The starting design was a 75-residue minibinder of three helices, modelled against a beta-lactamase-inhibitor-like, PepSY-like protein from Arcicella.

Target sequence: MKSSITILVVLMLCVSCKEESTTTVHKYFDLKTAITHQISVLDKTKPTFSKTVWSENVPETKEVKIEDWSKEFELFLQTDLNKPAYLNSYEVSKSDSSIVYQLKKSENLPVKNIKILLKNNRLTALDATIANQNYLYETDKHVKMTLVDNVVNYYLIEGTQKLVFGDKKAFKVEAKVKK

Starting design: MTKEERVARKFEEFLENMRKAFEALKRQGKPDEEIARLFIEIFNDFLTELIILEGIDFEKVLPEEFKRFLKELFG

The two are predicted to dock like this:
């Protein structure tokens, strides 16, 4: 038992040394660049958000300045489909102002669907579902954001997590910029 | 309940559930490396959610809380 826990602890310490893959493809809308740009803008401008959190069924609302937007938007970064493993995995529906990506029925990848709203080829809204299931855990996430004048003014992050021997835990975060 | 007490409880619950899962999956013959990889994935997910929900800067507090959890687990 202790040797197995020791292995897990050592692996956790190595998480900060994880290198990101440099392999990318250029097939889908470039959400990584759009979201990375928002993180940079928000980290510089440090706007106040009215943030509501539901983690134990009682909402708490606070006016906050987010310290690290890359951590706040981590789940939005996970919606990037421009990876070799995803190359032919999504059905695409486009209109003048929207793109919908839907995971093909035969595929088992984390990002299940994405709806993108555009104006002048710029992101104005994003809505996505990310889910994973394996013999250790299952997760289901829903993420949404809107942009006004090319800056995020609203976001929602909600979902569930269940470990194989744990209860299903739910959470929700909703935030809106305060003038 | 204080934020610190709530956070500590969530960590303790998560780690206990992971200990049980690790034992059970090892008995099923699942490889250590695969279990560890999945654990890292869900632990990072847990930390991300906790940062968003609690607004904690783990870089400033993690050494002390990390030492405490290690002592409880291995002590």
């Amino acid at each position: 038992m202790k040797s197995s826990i020791t292995i897990l602890v050592v692996l956790m310490l190595c998480v900060s040394c994880k290198e990101e893959s440099t392999t990318t493809v250029h097939k889908y809308f470039d959400l990584k660049t759009a979201i990375t740009h928002q993180i940079s803008v928000l980290d510089k401008t440090k706007p106040t958000f009215s943030k509501t959190v539901w983690s134990e069924n009682v909402p708490e609302t606070k006016e906050v300045k987010i310290e690290d937007w890359s951590k706040e938007f981590e789940l939005f970064l996970q919606t990037d489909l421009n990876k070799p493993a995803y190359l032919n995995s999504y059905e695409v529906s486009k209109s003048d102002s929207s793109i919908v990506y839907q995971l093909k029925k035969s595929e088992n990848l984390p990002v299940k669907n994405i709806k993108i709203l555009l104006k002048n080829n710029r992101l104005t809204a994003l809505d996505a579902t990310i889910a994973n299931q394996n013999y250790l855990y299952e997760t289901d996430k829903h993420v949404k954001m809107t942009l006004v004048d090319n800056v995020v003014n609203y976001y929602l992050i909600e979902g569930t997590q269940k470990l194989v021997f744990g209860d299903k835990k739910a959470f929700k975060v909703e935030a809106k910029v305060k003038k | 309940m204080t934020k610190e007490e709530r956070v500590a409880r969530k960590f303790e619950e998560f780690l206990e559930n992971m200990r049980k899962a690790f034992e059970a999956l090892k008995r099923q013959g699942k490889p250590d490396e695969e279990i560890a990889r999945l654990f890292i994935e869900i632990f990072n997910d847990f930390l991300t959610e906790l940062i968003i929900l609690e607004g904690i800067d783990f870089e400033k507090v993690l050494p002390e809380e990390f030492k405490r959890f290690l002592k409880e687990l291995f002590g």

The binder's first two helices covered the target's Tyr135, Leu136, Tyr137, Leu163 and Phe165. Further along the second helix, Asp45 formed a salt bridge with target Lys141, while Glu49, Ile52 and Leu53 met a hydrophobic patch around target Ile157, Phe171 and Val173. The third helix lay against the target's N-terminal helix.

Every structure and binding outcome here was computed, not measured. Each round altered the best design so far, called the parent sequence.

## Round 1

The variant carried phenylalanine in place of Glu23, tyrosine in place of Glu49, isoleucine in place of Leu70 and tyrosine in place of Leu73. Glu49 had touched target Phe171 and Leu70 target Val9, while Leu73 grazed target Ile5 and Glu23 had no lasting partner. Predicted affinity was severely compromised. The variant could not be placed reliably on the target, so no contacts explained the loss.

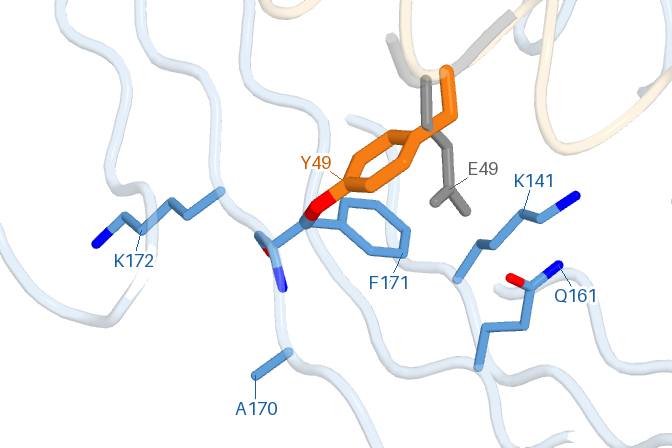
Tyrosine (orange) in place of Glu49 (gray), with target residues including Lys141, Gln161 and Phe171 in blue. In every panel, a dashed line is a polar contact in that particular model; the text counts only contacts that most of the models share.

## Round 2

Leucine in place of Met18 accompanied valine in place of Glu49. The methionine had rested on target Leu136 and Leu163, the glutamate on target Phe171. The pair was a predicted gain for binding and was carried forward. In a shifted pose, Leu18 kept only target Leu163, and Val49 met target Gln161 and Phe171. A compact nonpolar residue plausibly suited the aromatic neighbour better than a carboxylate, although neither replacement was tested alone.

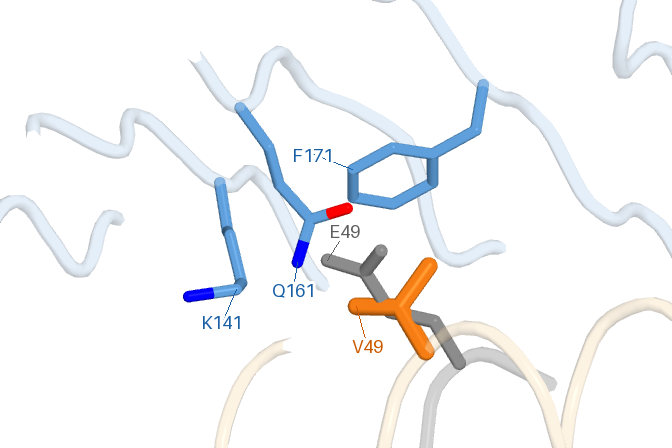
Valine in place of Glu49, beside target Lys141, Gln161 and Phe171.

## Round 3

This round put proline in place of Ile52 and valine in place of Phe58. Ile52 had hydrogen-bonded through the backbone with target Lys51 and touched target Glu72, Leu75, Ile157 and Val173; Phe58 had no regular contact. The variant was expected to bind more tightly than the parent sequence, and succeeded it. Pro52 kept all those partners except Leu75, and the binder shifted, bringing Phe39 onto target Leu136. Proline often bends helices, so repositioning may have contributed.

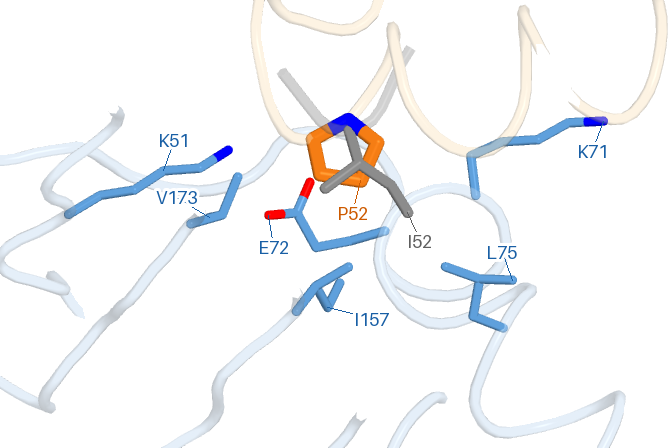
Proline in place of Ile52, among target Lys51, Glu72, Ile157 and Val173.

## Round 4

Phenylalanine in place of Leu25, which lay on target Tyr135 and Leu136, was evaluated with isoleucine in place of Pro52, which lay on target Glu72, Ile157 and Val173. The result was a looser predicted binder than the parent sequence. Phe25 kept the same partners and Ile52 regained target Leu75, but binder Leu38 and Phe39 left target Leu136, which may have accounted for the loss.

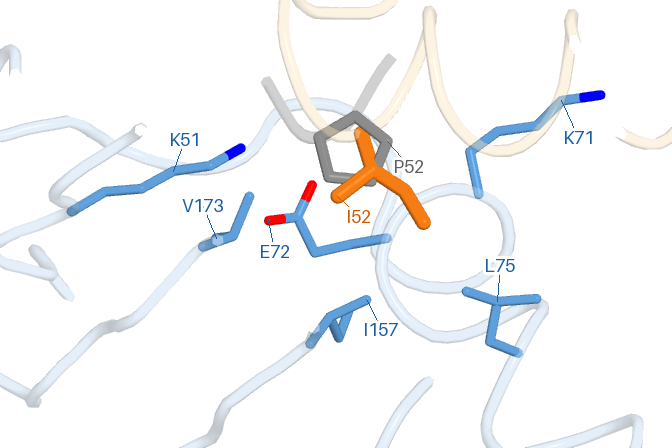
Isoleucine in place of Pro52, among target Lys51, Glu72, Leu75 and Ile157.

## Round 5

The replacements were asparagine in place of Lys20, tyrosine in place of Ala21, methionine in place of Leu25 and tryptophan in place of Ile42. Lys20 and Ala21 had touched target Phe165, Leu25 target Tyr135 and Leu136, and Ile42 target Leu136, Tyr137 and Leu163. Predicted binding was sharply down against the parent sequence. No dependable arrangement emerged, perhaps because two large rings crowded the interface.

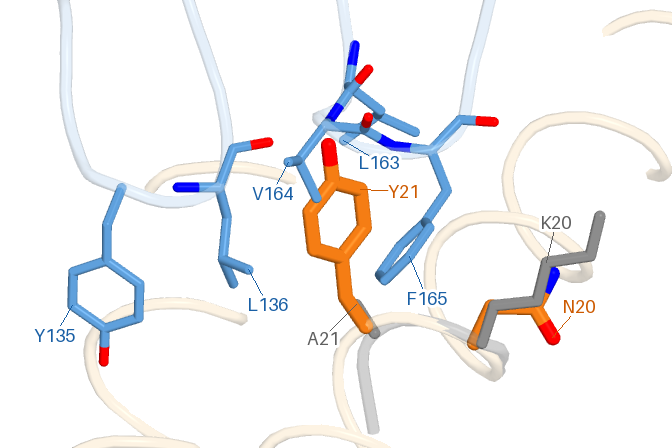
Tyrosine in place of Ala21 and asparagine in place of Lys20, overlaid on the earlier pose near target Leu136, Leu163 and Phe165.

## Round 6

Tyrosine in place of Leu70 and valine in place of Phe74 altered two positions without persistent target contacts in the parent sequence. Modelled affinity was heavily compromised. Neither new residue engaged the target, but the binder moved, losing the salt bridge from its Arg9 to target Glu56. An indirect effect through the packing of its own helices was possible.

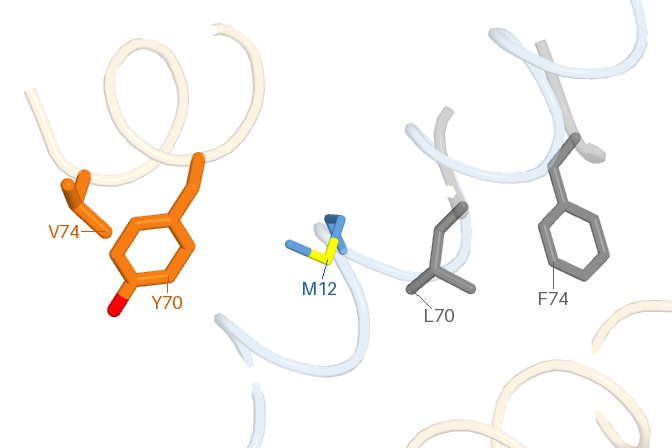
Tyrosine in place of Leu70 and valine in place of Phe74 near target Met12, with the old binder overlaid on the new pose.

## Round 7

Phenylalanine in place of Leu25 and isoleucine in place of Pro52 returned, joined by alanine in place of Ile42 and glutamate in place of Leu53. Leu25 and Pro52 sat as in round 4; Ile42 had touched target Leu136, Tyr137 and Leu163, and Leu53 target Phe171 and Val173. The set was a computed gain for binding and became the parent sequence.

Phe25 and Ile52 kept their predecessors' partners, while Ala42 touched only target Tyr137 and Glu53 lay against target Val53. Comparison with round 4 pointed to Ala42, Glu53 or both, with reduced bulk at position 42 perhaps letting the helices seat better.

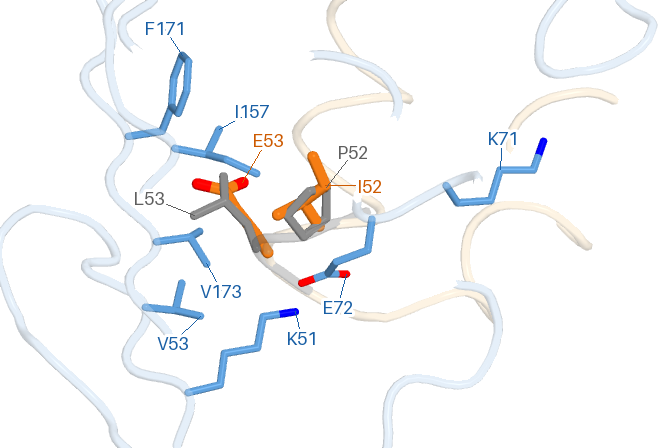
Isoleucine in place of Pro52 and glutamate in place of Leu53, near target Lys51, Val53, Ile157 and Phe171.

## Round 8

The variant had methionine in place of Lys20, tyrosine in place of Phe39, histidine in place of Ile56 and glutamate in place of Gly75. On the target, the old residues had respectively met Phe165, Leu136, Glu67 with Lys71, and, faintly, Lys2 with Thr6. It was expected to bind much more weakly than the parent sequence. Met20 and Tyr39 kept those partners, Glu75 had none, and His56 hydrogen-bonded to target Glu72 and the backbone of target Asp68. These contacts left the loss unexplained.

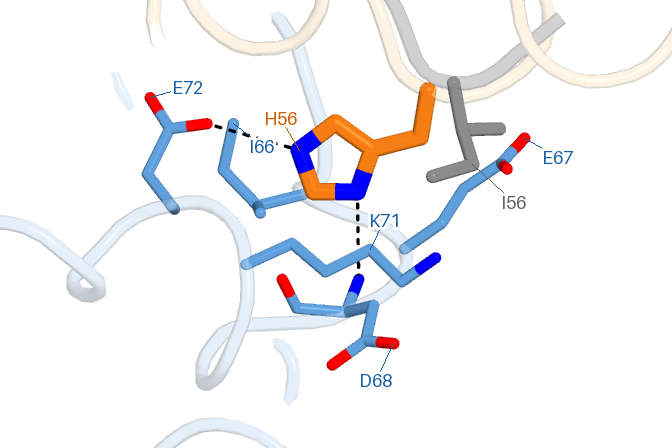
Histidine in place of Ile56, beside target Glu67, Asp68, Lys71 and Glu72.

## Round 9

Under evaluation were aspartate in place of Phe25, alanine in place of Glu34, phenylalanine in place of Ala42 and tryptophan in place of Glu59. Phe25 had covered target Tyr135 and Leu136, Glu34 hydrogen-bonded to that tyrosine, Ala42 touched target Tyr137, and Glu59 paired with target Lys71. The result was a far looser predicted binder than the parent sequence.

Asp25 hydrogen-bonded to target Tyr135, while Ala34 and Trp59 lacked partners. Phe42 reached across the target from Tyr137 to Leu163, but binder Phe14 and Asn17 left that leucine, suggesting a displaced first helix.

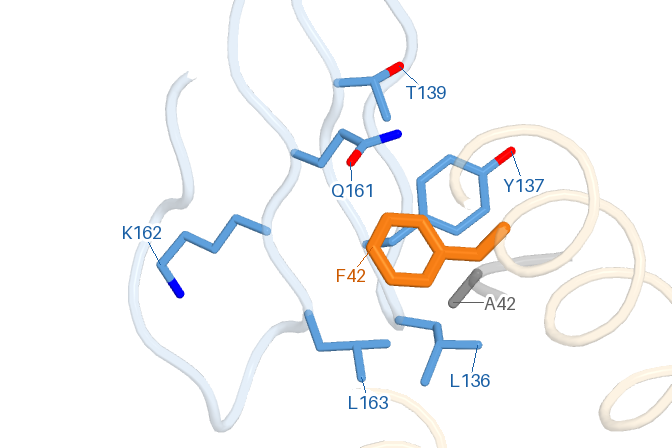
Phenylalanine in place of Ala42, among target Tyr137, Thr139, Gln161 and Leu163.

## Round 10

Valine in place of Ala21 came with leucine in place of Phe66, at positions facing target Phe165 and Leu13 respectively. Computed binding fell far below that of the parent sequence. Both contacts survived, and Val21 added target Leu136 and Val164, while binder Leu18 lost target Leu136. The branched valine may have been too bulky, though Leu66 could also have contributed.

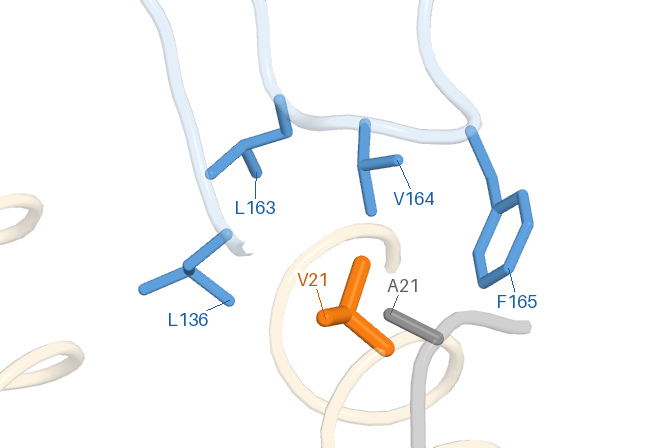
Valine in place of Ala21, beside target Leu136, Val164 and Phe165.

## Round 11

This round put isoleucine in place of Asp32, which had no settled target contact, and tyrosine in place of Glu53, which touched target Val53. Predicted affinity was greatly compromised. Ile32 remained unengaged, and Tyr53 reached target Leu75, Ile157, Phe171 and Val173. The pose shifted and binder Thr48 left target Glu74 and Leu75, so accommodating the ring may have cost neighbouring packing.

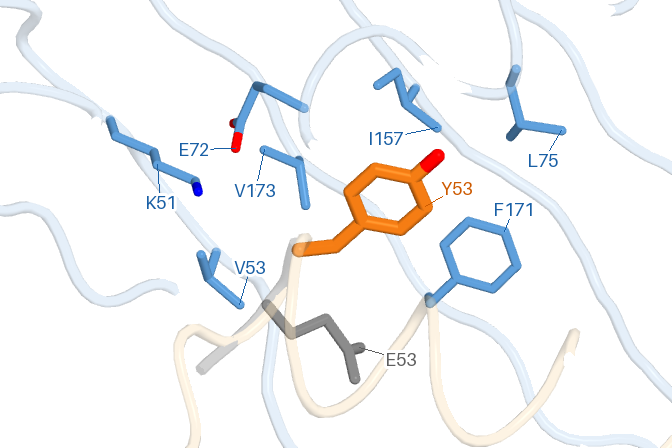
Tyrosine in place of Glu53, among target Val53, Leu75, Ile157 and Phe171.

## Round 12

The replacements were threonine in place of Lys10, isoleucine in place of Ala36, and tryptophan in place of both Phe14 and Ala42. Only Phe14 and Ala42 had steady partners, target Leu163 and Tyr137 respectively. The set was a large predicted loss for binding. Thr10 stayed free, Ile36 met target Val10, and Trp42 spanned target Tyr137 and Leu163. Trp14 only grazed that leucine and binder Leu18 lost its contacts, again suggesting that bulk at position 42 displaced the first helix.

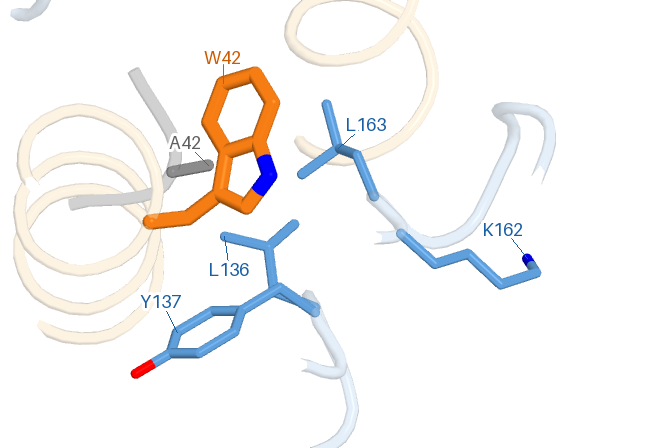
Tryptophan in place of Ala42, beside target Leu136, Tyr137 and Leu163.

## Round 13

Leucine in place of Ile52 accompanied serine in place of Glu59. Ile52 had engaged target Lys51, Glu72, Ile157 and Val173, and Glu59 had formed a salt bridge with target Lys71. The variant was expected to bind about as tightly as the parent sequence, which was retained. Leu52 kept all but target Val173, and Ser59 lost the bridge, suggesting that neither contact was essential.

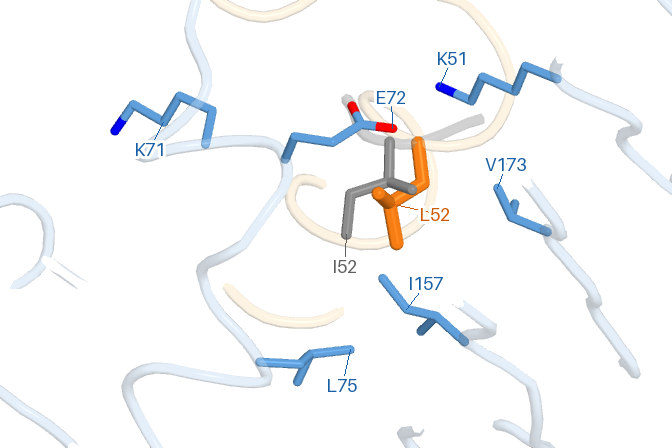
Leucine in place of Ile52, among target Lys51, Glu72, Ile157 and Val173.

## Round 14

Isoleucine in place of Glu33, which had no stable target partner, was evaluated with tyrosine in place of Phe74, which brushed target Ile5. The modelled binder was looser than the parent sequence. Ile33 stayed unengaged and Tyr74 lay against target Lys2, offering no clear reason for the decline.

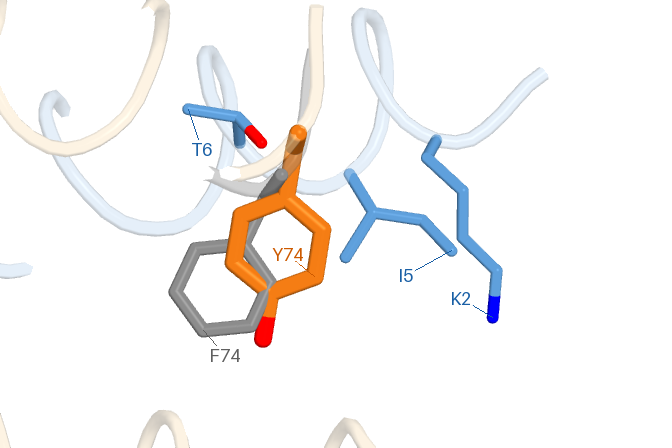
Tyrosine in place of Phe74, near target Lys2, Ile5 and Thr6.

## Round 15

Methionine in place of Leu18 came with glutamate in place of Asp45. Leu18 had touched target Leu136 and Leu163, while Asp45 bonded with target Lys141 and Gln161. Predicted binding was steeply down against the parent sequence. Met18 kept only target Leu136. Glu45 retained the salt bridge and reached target Tyr137 and Thr139, but the pose shifted, taking binder Ala21 and Ala24 off target Phe165. Either longer side chain may have upset the fit.

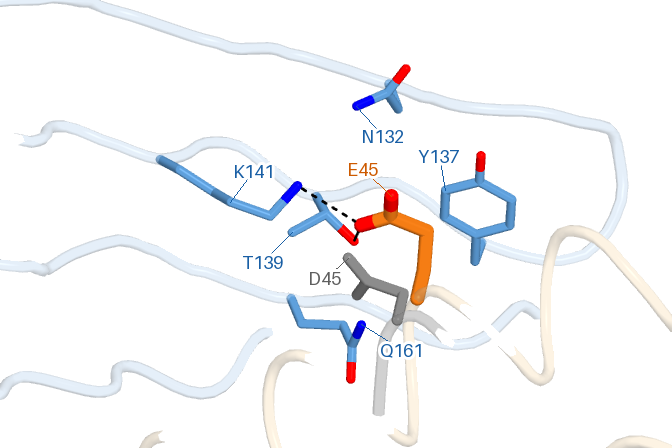
Glutamate in place of Asp45, among target Tyr137, Thr139, Lys141 and Gln161.

## The resulting design

The best design came from round 7 and was predicted to bind far better than the start. It carried the replacements Leu18, Phe25, Ala42, Val49, Glu53 and Val58, with Ile52 restored.

Final sequence: MTKEERVARKFEEFLENLRKAFEAFKRQGKPDEEIARLFIEAFNDFLTVLIIEEGIDVEKVLPEEFKRFLKELFG

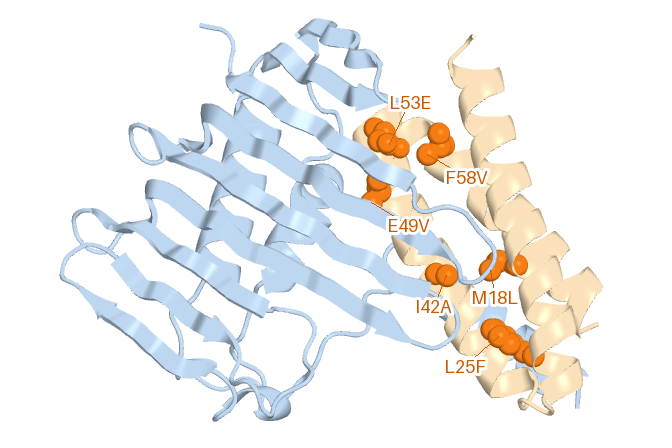
The final complex, with the target pale blue, the binder pale orange and side chains differing from the start as orange spheres.

The predictions favored a nonpolar binder face, with Phe14, Leu18, Phe25, Leu38 and Phe39 covering target Tyr135, Leu136 and Leu163, and small alanines at binder positions 21 and 42. Along the second helix, they favored the short acid Asp45 against target Lys141 and Gln161, compact Val49 against target Phe171, and Glu53 beside target Val53. Position 52, facing target Ile157, accommodated isoleucine, leucine or proline, and the salt bridge from binder Glu59 appeared dispensable.

The predictions disfavored variants with larger residues at binder position 21, aromatic rings at 42, 49 or 53, a longer acid at 45, or replacements of Leu70 and Phe74. Because replacements always came in groups, these preferences remained inferences. Together they favored side chains that let the first two helices sit against the target at once, over bulkier ones that gained contacts at their neighbours' expense.